An arginine on a helix of the target, a methylated-DNA--[protein]-cysteine S-methyltransferase from Armatimonadota, lay where the two chains of an antibody Fv met it. Every structure and binding effect described here was predicted by computation, not measured.

Target sequence: MDELWELVKKIPRGRVAAYGALGAALSRPVSGYLVGRMMANCPPDVPWWRVVDRHGKMVVAKRDPVAAETQRRRLENEKTEMADEDTVSPSAFIDPDLL

Starting antibody: VH: QVQLVQSGAEVKKPGSSVKVSCKASGYTISNYLSHWVRQAPGQGLEWIGYIIPVVSYIEYNQKFKDKATITADESTNTAYMELSSLRSEDTAVYYCAREDEYNYYWGQGTLVTVSS VL: DIQMTQSPSTLSASVGDRVTITCSASSSLSEVHWYQQKPGKAPKLLIYTTNKLQSGVPARFSGSGSGTEFTLTISSLQPDDFATYYCHQTVGNRYTFGQGTKVEVK

Structure prediction before any mutation:
Amino acid sequence: MDELWELVKKIPRGRVAAYGALGAALSRPVSGYLVGRMMANCPPDVPWWRVVDRHGKMVVAKRDPVAAETQRRRLENEKTEMADEDTVSPSAFIDPDLL
Amino acid sequence: QVQLVQSGAEVKKPGSSVKVSCKASGYTISNYLSHWVRQAPGQGLEWIGYIIPVVSYIEYNQKFKDKATITADESTNTAYMELSSLRSEDTAVYYCAREDEYNYYWGQGTLVTVSS
Amino acid sequence: DIQMTQSPSTLSASVGDRVTITCSASSSLSEVHWYQQKPGKAPKLLIYTTNKLQSGVPARFSGSGSGTEFTLTISSLQPDDFATYYCHQTVGNRYTFGQGTKVEVK
Repeated sequence: MDELWELVKKIPRGRVAAYGALGAALSRPVSGYLVGRMMANCPPDVPWWRVVDRHGKMVVAKRDPVAAETQRRRLENEKTEMADEDTVSPSAFIDPDLL
Repeated sequence: QVQLVQSGAEVKKPGSSVKVSCKASGYTISNYLSHWVRQAPGQGLEWIGYIIPVVSYIEYNQKFKDKATITADESTNTAYMELSSLRSEDTAVYYCAREDEYNYYWGQGTLVTVSS
Repeated sequence: DIQMTQSPSTLSASVGDRVTITCSASSSLSEVHWYQQKPGKAPKLLIYTTNKLQSGVPARFSGSGSGTEFTLTISSLQPDDFATYYCHQTVGNRYTFGQGTKVEVK
């Protein structure tokens, strides 16, 4: 779990990474689904709001609507480029392998 | 074929412990959540906890955190659950299950009977 | 941990009846899942994410709800539907089943 937290901490302000891409970048690769389950246990100092699905959707809304609204606000405060109100722009994505 | 085969039924005395095994085949347990769920006779399902072997992460139902110890052995592709300080109230069928998004692949269950 | 309470605990019904089972959560949930269990068998998924029918499950099963209140409905009970039903939440880290609702022959 610590490897995932350190990788997520490296996502720059205003950028995002996909669950599946984060999973693939770990030393022991895992699916995007498993990353999603691991993120549910995210420590408070990890920038969890910078993780979205591969389509730029804030899928945490399916599990916690309050967290989804928080994620939207934090991304907005970081000036993250959006394709629409609920979708992060492809231009904001980074490749975790480059971190 | 995904298959989970559990160890056989156990009869235990109060105060003792038991370790139930769950051998997986058709997949590698490292990258999946392995759950433990119990069902006392005539009662409902109770979620005990899960393990994520690849990251050595374990989560427990608060009711069971001082009762159950969940482990996994990736080299034998086997999940384990140990129950300590057994009481008659712990008599139940114990299931292991692999989470597949919203579904589960279930083991056949292991009856643990605690009686004096 | 999130408590889930089903109502009723036991329901007597006849073939052809409309059956409604409710699940009440101690905290607001974005979704629940519904399972069917027959004696000596493992639970079977019926409805996921509140209202989506699992593949191979008859269309007479449906789910609805939001917040703290969710329902499973069987529009016309069939002989194969006499079983125990559980609501299940996986929203938090720690999962919960409802206590179960047994649907039995009247």

Numbering is sequential along each chain, and residues without a heavy-chain or light-chain label belong to the target. The arginine, R37, initially rested against heavy-chain L33 and light-chain Y95. The heavy chain also covered Y33, L34, M38 and N41 on that helix and the loop residues M1, R28 and V30, while the light chain reached K62 and R63.

The first variant combined heavy-chain Y57F and E59Y, both in CDR-H2, with light-chain E31Q in CDR-L1, and the prediction was a gain in binding. The phenylalanine gave up a hydrogen bond to N41 but stayed against M1 and N41, and the new tyrosine only grazed N41, as the glutamate had. The glutamine turned a marginal contact with K62 into packing and a hydrogen bond to its backbone, while heavy-chain E99 acquired salt bridges to R37 and R63. No single replacement could be credited, and all three entered the working design.

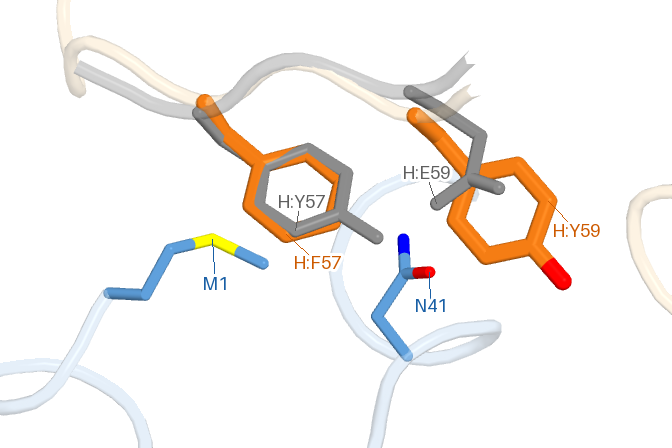
Heavy-chain Y57F and E59Y near target M1 and N41, with old side chains gray, new ones orange and target residues blue. Here and below, any dashes link polar atoms that lie close in one sampled model; a bond that most other predictions lack is treated as absent in the text.

The variant with heavy-chain L33N and F57W and light-chain N93H was expected to bind far worse. The replaced residues had together contacted M1, R37, A40 and N41. No reliable pose emerged, so the loss could not be traced to particular contacts.

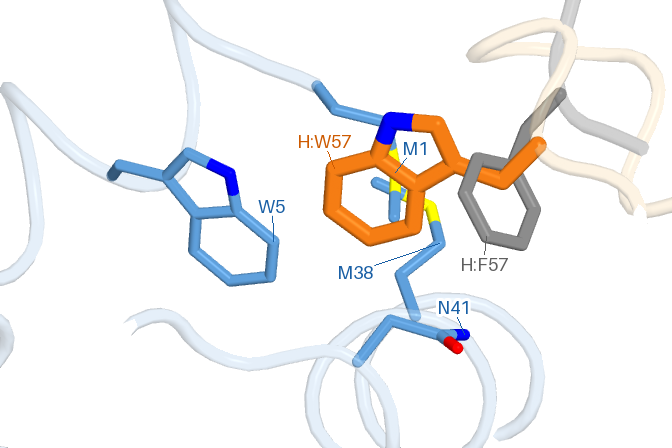
Heavy-chain F57W, laid onto the working design's pose, with target M1, W5, M38 and N41.

Modelled with the target, a variant carrying heavy-chain N31Q and V55A seemed no different as a binder. The longer glutamine in CDR-H1 reached the P29 backbone and leaned on V30, both of which asparagine had only skimmed, whereas alanine kept M1 but lost M38. Gain and loss may have cancelled, and neither replacement was kept.

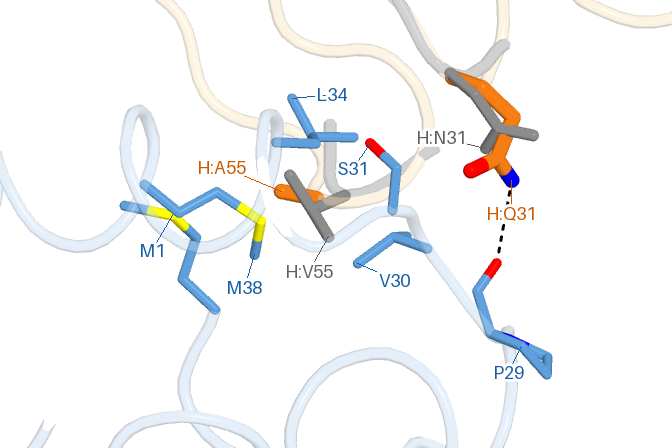
Heavy-chain N31Q and V55A with target M1, P29, V30 and M38.

When heavy-chain N31W was introduced alone, predicted binding weakened. The indole settled against V30, but the salt bridge from heavy-chain E99 to R63 disappeared. Added bulk at this edge may have shifted the fit elsewhere, and the asparagine stayed.

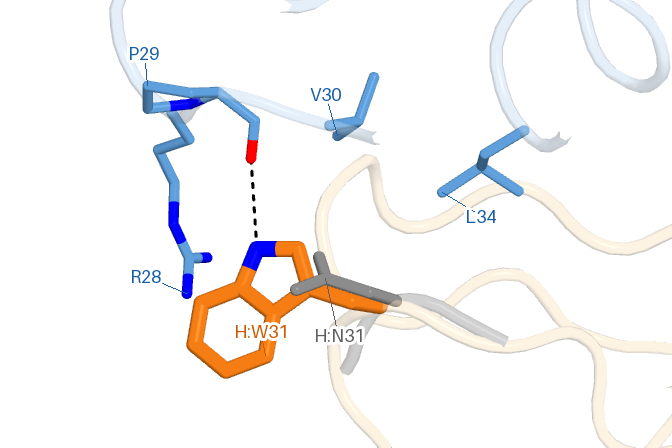
Heavy-chain N31W beside target R28, P29, V30 and L34.

The computed effect of heavy-chain I52V and E99L with light-chain S30N, judged against the working design, was a large reduction in binding. Leucine in CDR-H3 could not reproduce the glutamate's hydrogen bond to Y33 or its salt bridges to R37 and R63. The valine met M38 instead of L34, and the asparagine bonded to the backbone of A61 and K62. Losing the carboxylate was a plausible cause, though not an isolated one.

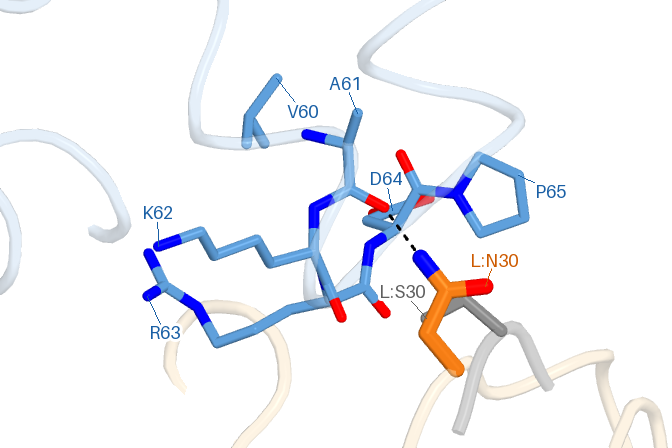
Light-chain S30N along target residues V60 to P65.

Modelling indicated that heavy-chain L33G with light-chain S30T greatly weakened the interface. Glycine removed the side chain that had supported R37, and threonine added a branch beside P65. The complex could not be placed with confidence, as had happened with the earlier variant lacking this leucine, which suggested that its support of R37 mattered.

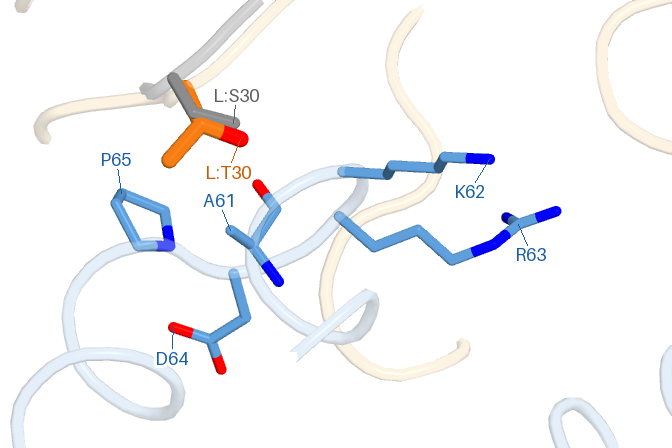
Light-chain S30T, superimposed on the working design's pose, near target A61 to P65.

For heavy-chain F57Y with light-chain S30W, the prediction was a loss of binding. The restored hydroxyl bonded to N41 again, and tryptophan covered K62 as well as P65, but the backbone hydrogen bond between heavy-chain E101 and Y33 vanished. The added contacts apparently did not repay their cost.

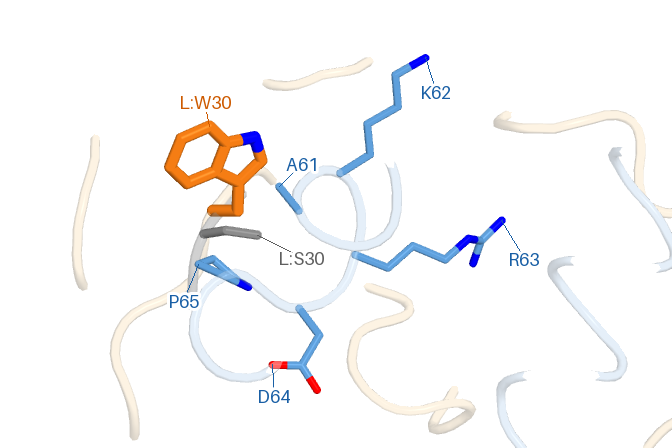
Light-chain S30W next to target A61 to P65.

A variant bearing heavy-chain S30T and V55I and light-chain Q31N was predicted to bind much more weakly. The replacements enlarged side chains near R28, M1 and M38 and shortened the amide that had reached the K62 backbone. Each was chemically conservative, and without a dependable pose the result went unexplained.

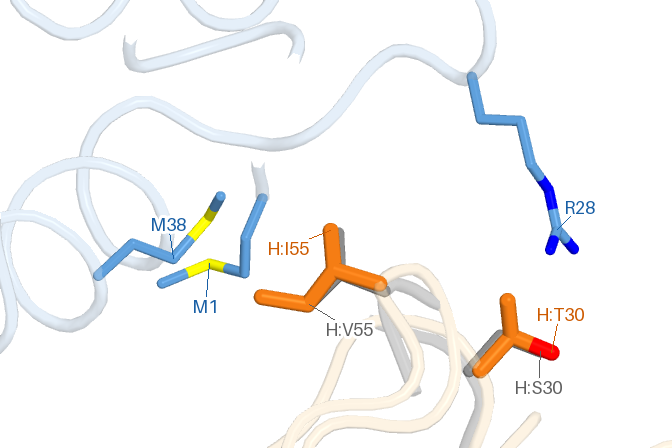
Heavy-chain V55I and S30T with target M1, R28 and M38.

In the modelled complex, light-chain V91G in CDR-L3 appeared to bind about as well as the working design. Valine had lain against R63 and D64, whereas glycine scarcely reached R63. That packing seemed dispensable, perhaps because a small hydrocarbon offers little to charged neighbours, but the variant was not adopted.

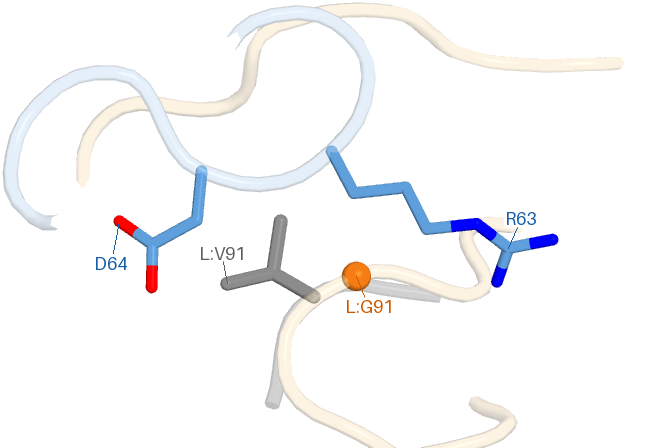
Light-chain V91G opposite target R63 and D64.

When heavy-chain I58T was introduced, computed binding improved, and this variant became the working design. Neither residue at this CDR-H2 position made lasting contact with the target, and light-chain N93 even lost a hydrogen bond to R37. The contacts did not explain the gain.

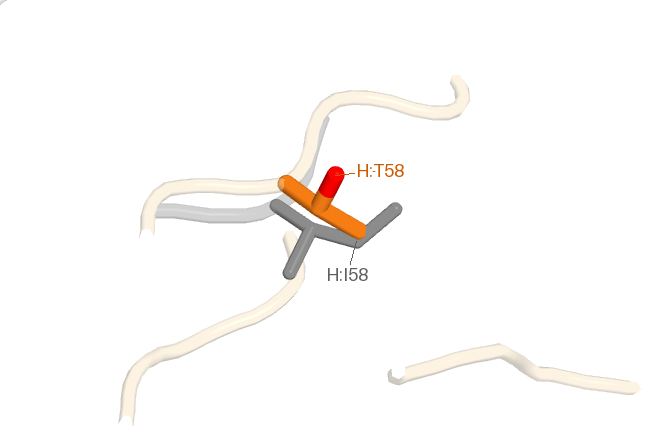
Heavy-chain I58T, with no target residue near enough to be drawn.

The predicted effect of heavy-chain E99D with light-chain V91G was an improvement in binding, and both were carried forward. The shorter aspartate kept the hydrogen bond to Y33 and now packed against it, while giving up the salt bridge to R37. Glycine again drew back from R63 and D64. Elsewhere, heavy-chain I52 reached M38, heavy-chain Y102 bonded to K62, and light-chain S30 moved its hydrogen bond from the backbone of K62 to that of A61. Since glycine alone had been neutral in an earlier background, aspartate was the likelier contributor.

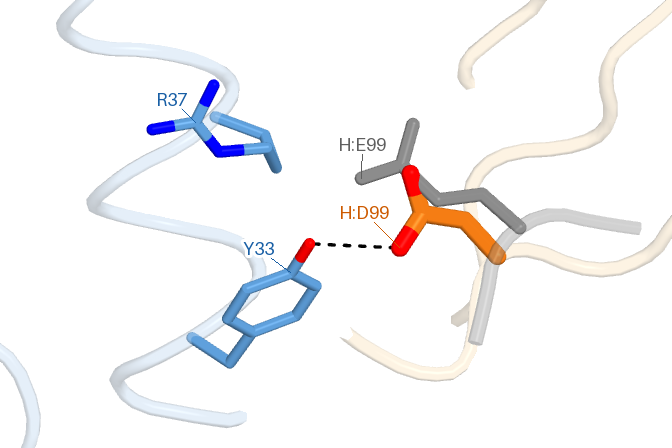
Heavy-chain E99D beside target Y33 and R37.

According to the model, light-chain S30V and T90L weakened the interface. Leucine retained the backbone hydrogen bond with R63 and added packing there. Valine, lacking a hydroxyl, lost the bond to A61 and touched P65 instead of K62, and heavy-chain Y102 also let go of K62. Nonpolar contact seemed a poor exchange for these polar ones.

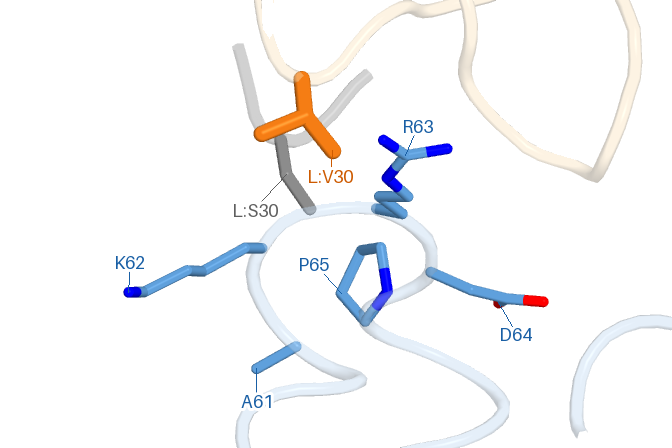
Light-chain S30V facing target A61 to P65.

The forecast for heavy-chain Y102N with light-chain G91A was a drop in binding. Asparagine, much shorter than tyrosine, no longer reached K62, while alanine stayed as marginal to R63 as glycine had been. The missing hydrogen bond was the more evident explanation, although the replacements were not tested apart.

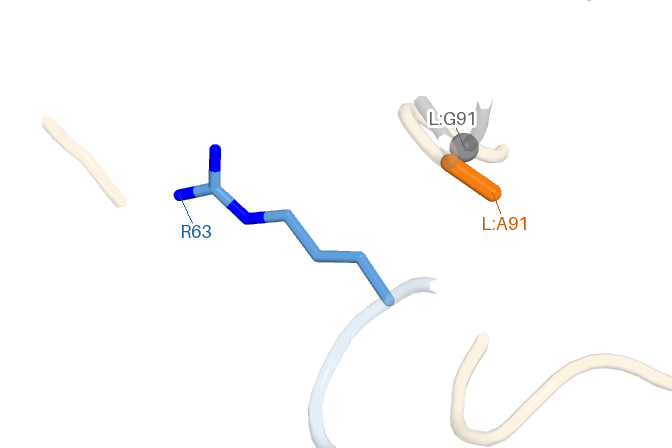
Light-chain G91A near target R63.

The light-chain G91Y variant was expected to bind worse than the working design. Where glycine had made almost no contact, tyrosine spread over R63, D64 and P65 and hydrogen-bonded to D64. These additions did not account for the loss, though burying charged groups or straining the loop might have.

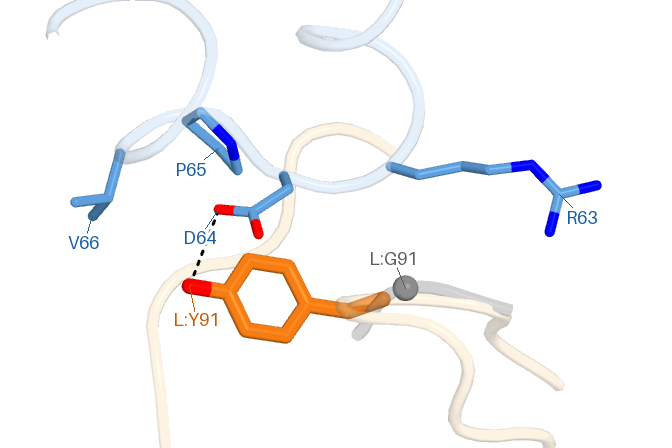
Light-chain G91Y with target R63, D64, P65 and V66.

Modelled in complex, the variant with heavy-chain Y32F and F57A seemed a far weaker binder. The first replacement left a glancing contact with L34 unchanged. Alanine still touched M1 but lost N41, against which heavy-chain Y59 and light-chain N93 now packed, and hydrogen bonds to K62 and R63 disappeared. Suspicion fell mainly on the missing ring.

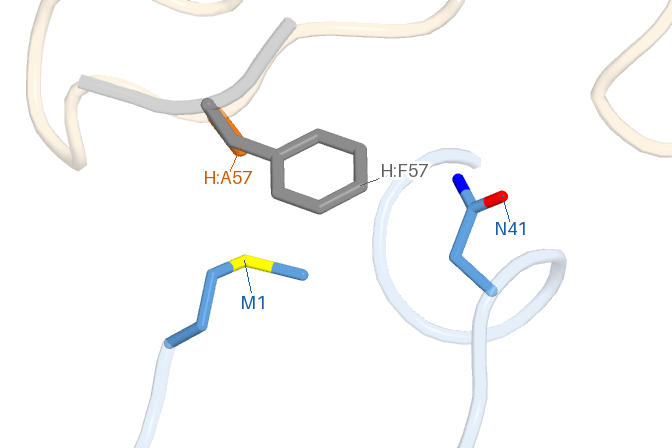
Heavy-chain F57A beside target M1 and N41.

When heavy-chain F57L alone was placed in the working design, predicted binding fell sharply. Like alanine, leucine held M1 but not N41, and heavy-chain Y50 lost its hydrogen bond to N41 as well. Hydrophobic character alone therefore appeared insufficient, possibly because a flat ring lies against an amide better than a branched chain can.

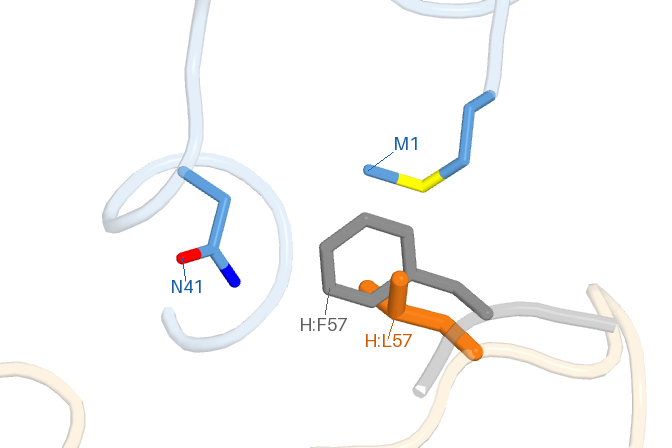
Heavy-chain F57L beside target M1 and N41.

The computed effect of heavy-chain E101F with light-chain S30Q was a large reduction in binding. Phenylalanine rested on Y33 as glutamate had, while glutamine traded the serine's contacts with A61 and K62 for P65. Hydrogen bonds to R28, K62 and R63 were lost elsewhere, and a new salt bridge from heavy-chain D99 to R37 evidently did not compensate. Either replacement could have been responsible.

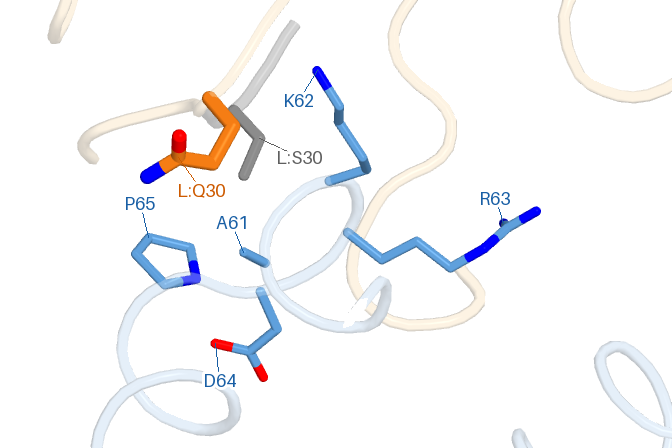
Light-chain S30Q alongside target A61 to P65.

The best design overall carried heavy-chain Y57F, I58T, E59Y and E99D with light-chain E31Q and V91G. It was predicted to bind far better than the starting antibody, and its interface was modelled with confidence.

Final antibody: VH: QVQLVQSGAEVKKPGSSVKVSCKASGYTISNYLSHWVRQAPGQGLEWIGYIIPVVSFTYYNQKFKDKATITADESTNTAYMELSSLRSEDTAVYYCARDDEYNYYWGQGTLVTVSS VL: DIQMTQSPSTLSASVGDRVTITCSASSSLSQVHWYQQKPGKAPKLLIYTTNKLQSGVPARFSGSGSGTEFTLTISSLQPDDFATYYCHQTGGNRYTFGQGTKVEVK

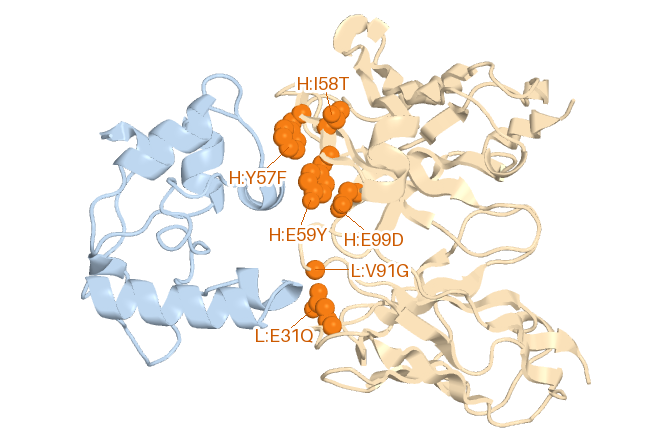
The whole final complex, with the target pale blue, the antibody pale orange and side chains that differ from the start as orange spheres.

The predictions favored a binder that covered the patch of M1, L34 and M38 with nonpolar side chains at heavy-chain positions 52, 55 and 57. The clearest preference was for phenylalanine over leucine at heavy-chain 57, where the ring met N41 alongside hydrogen bonds from heavy-chain Y50 and light-chain N93. With less certainty, they favored a short acid at heavy-chain 99 against Y33 and leucine at heavy-chain 33 against R37. Threonine at heavy-chain 58 helped without steady contact.

Along A61 to R63, the favored partners were hydrogen-bonding residues: light-chain S30, Q31 and T90 and heavy-chain Y102. Every variant that replaced light-chain S30 fared worse, though always in company with other replacements. The changes to avoid were loss of the ring at heavy-chain 57, large aromatics at heavy-chain 31 or light-chain 91, and probably nonpolar substitutes for the acids of CDR-H3.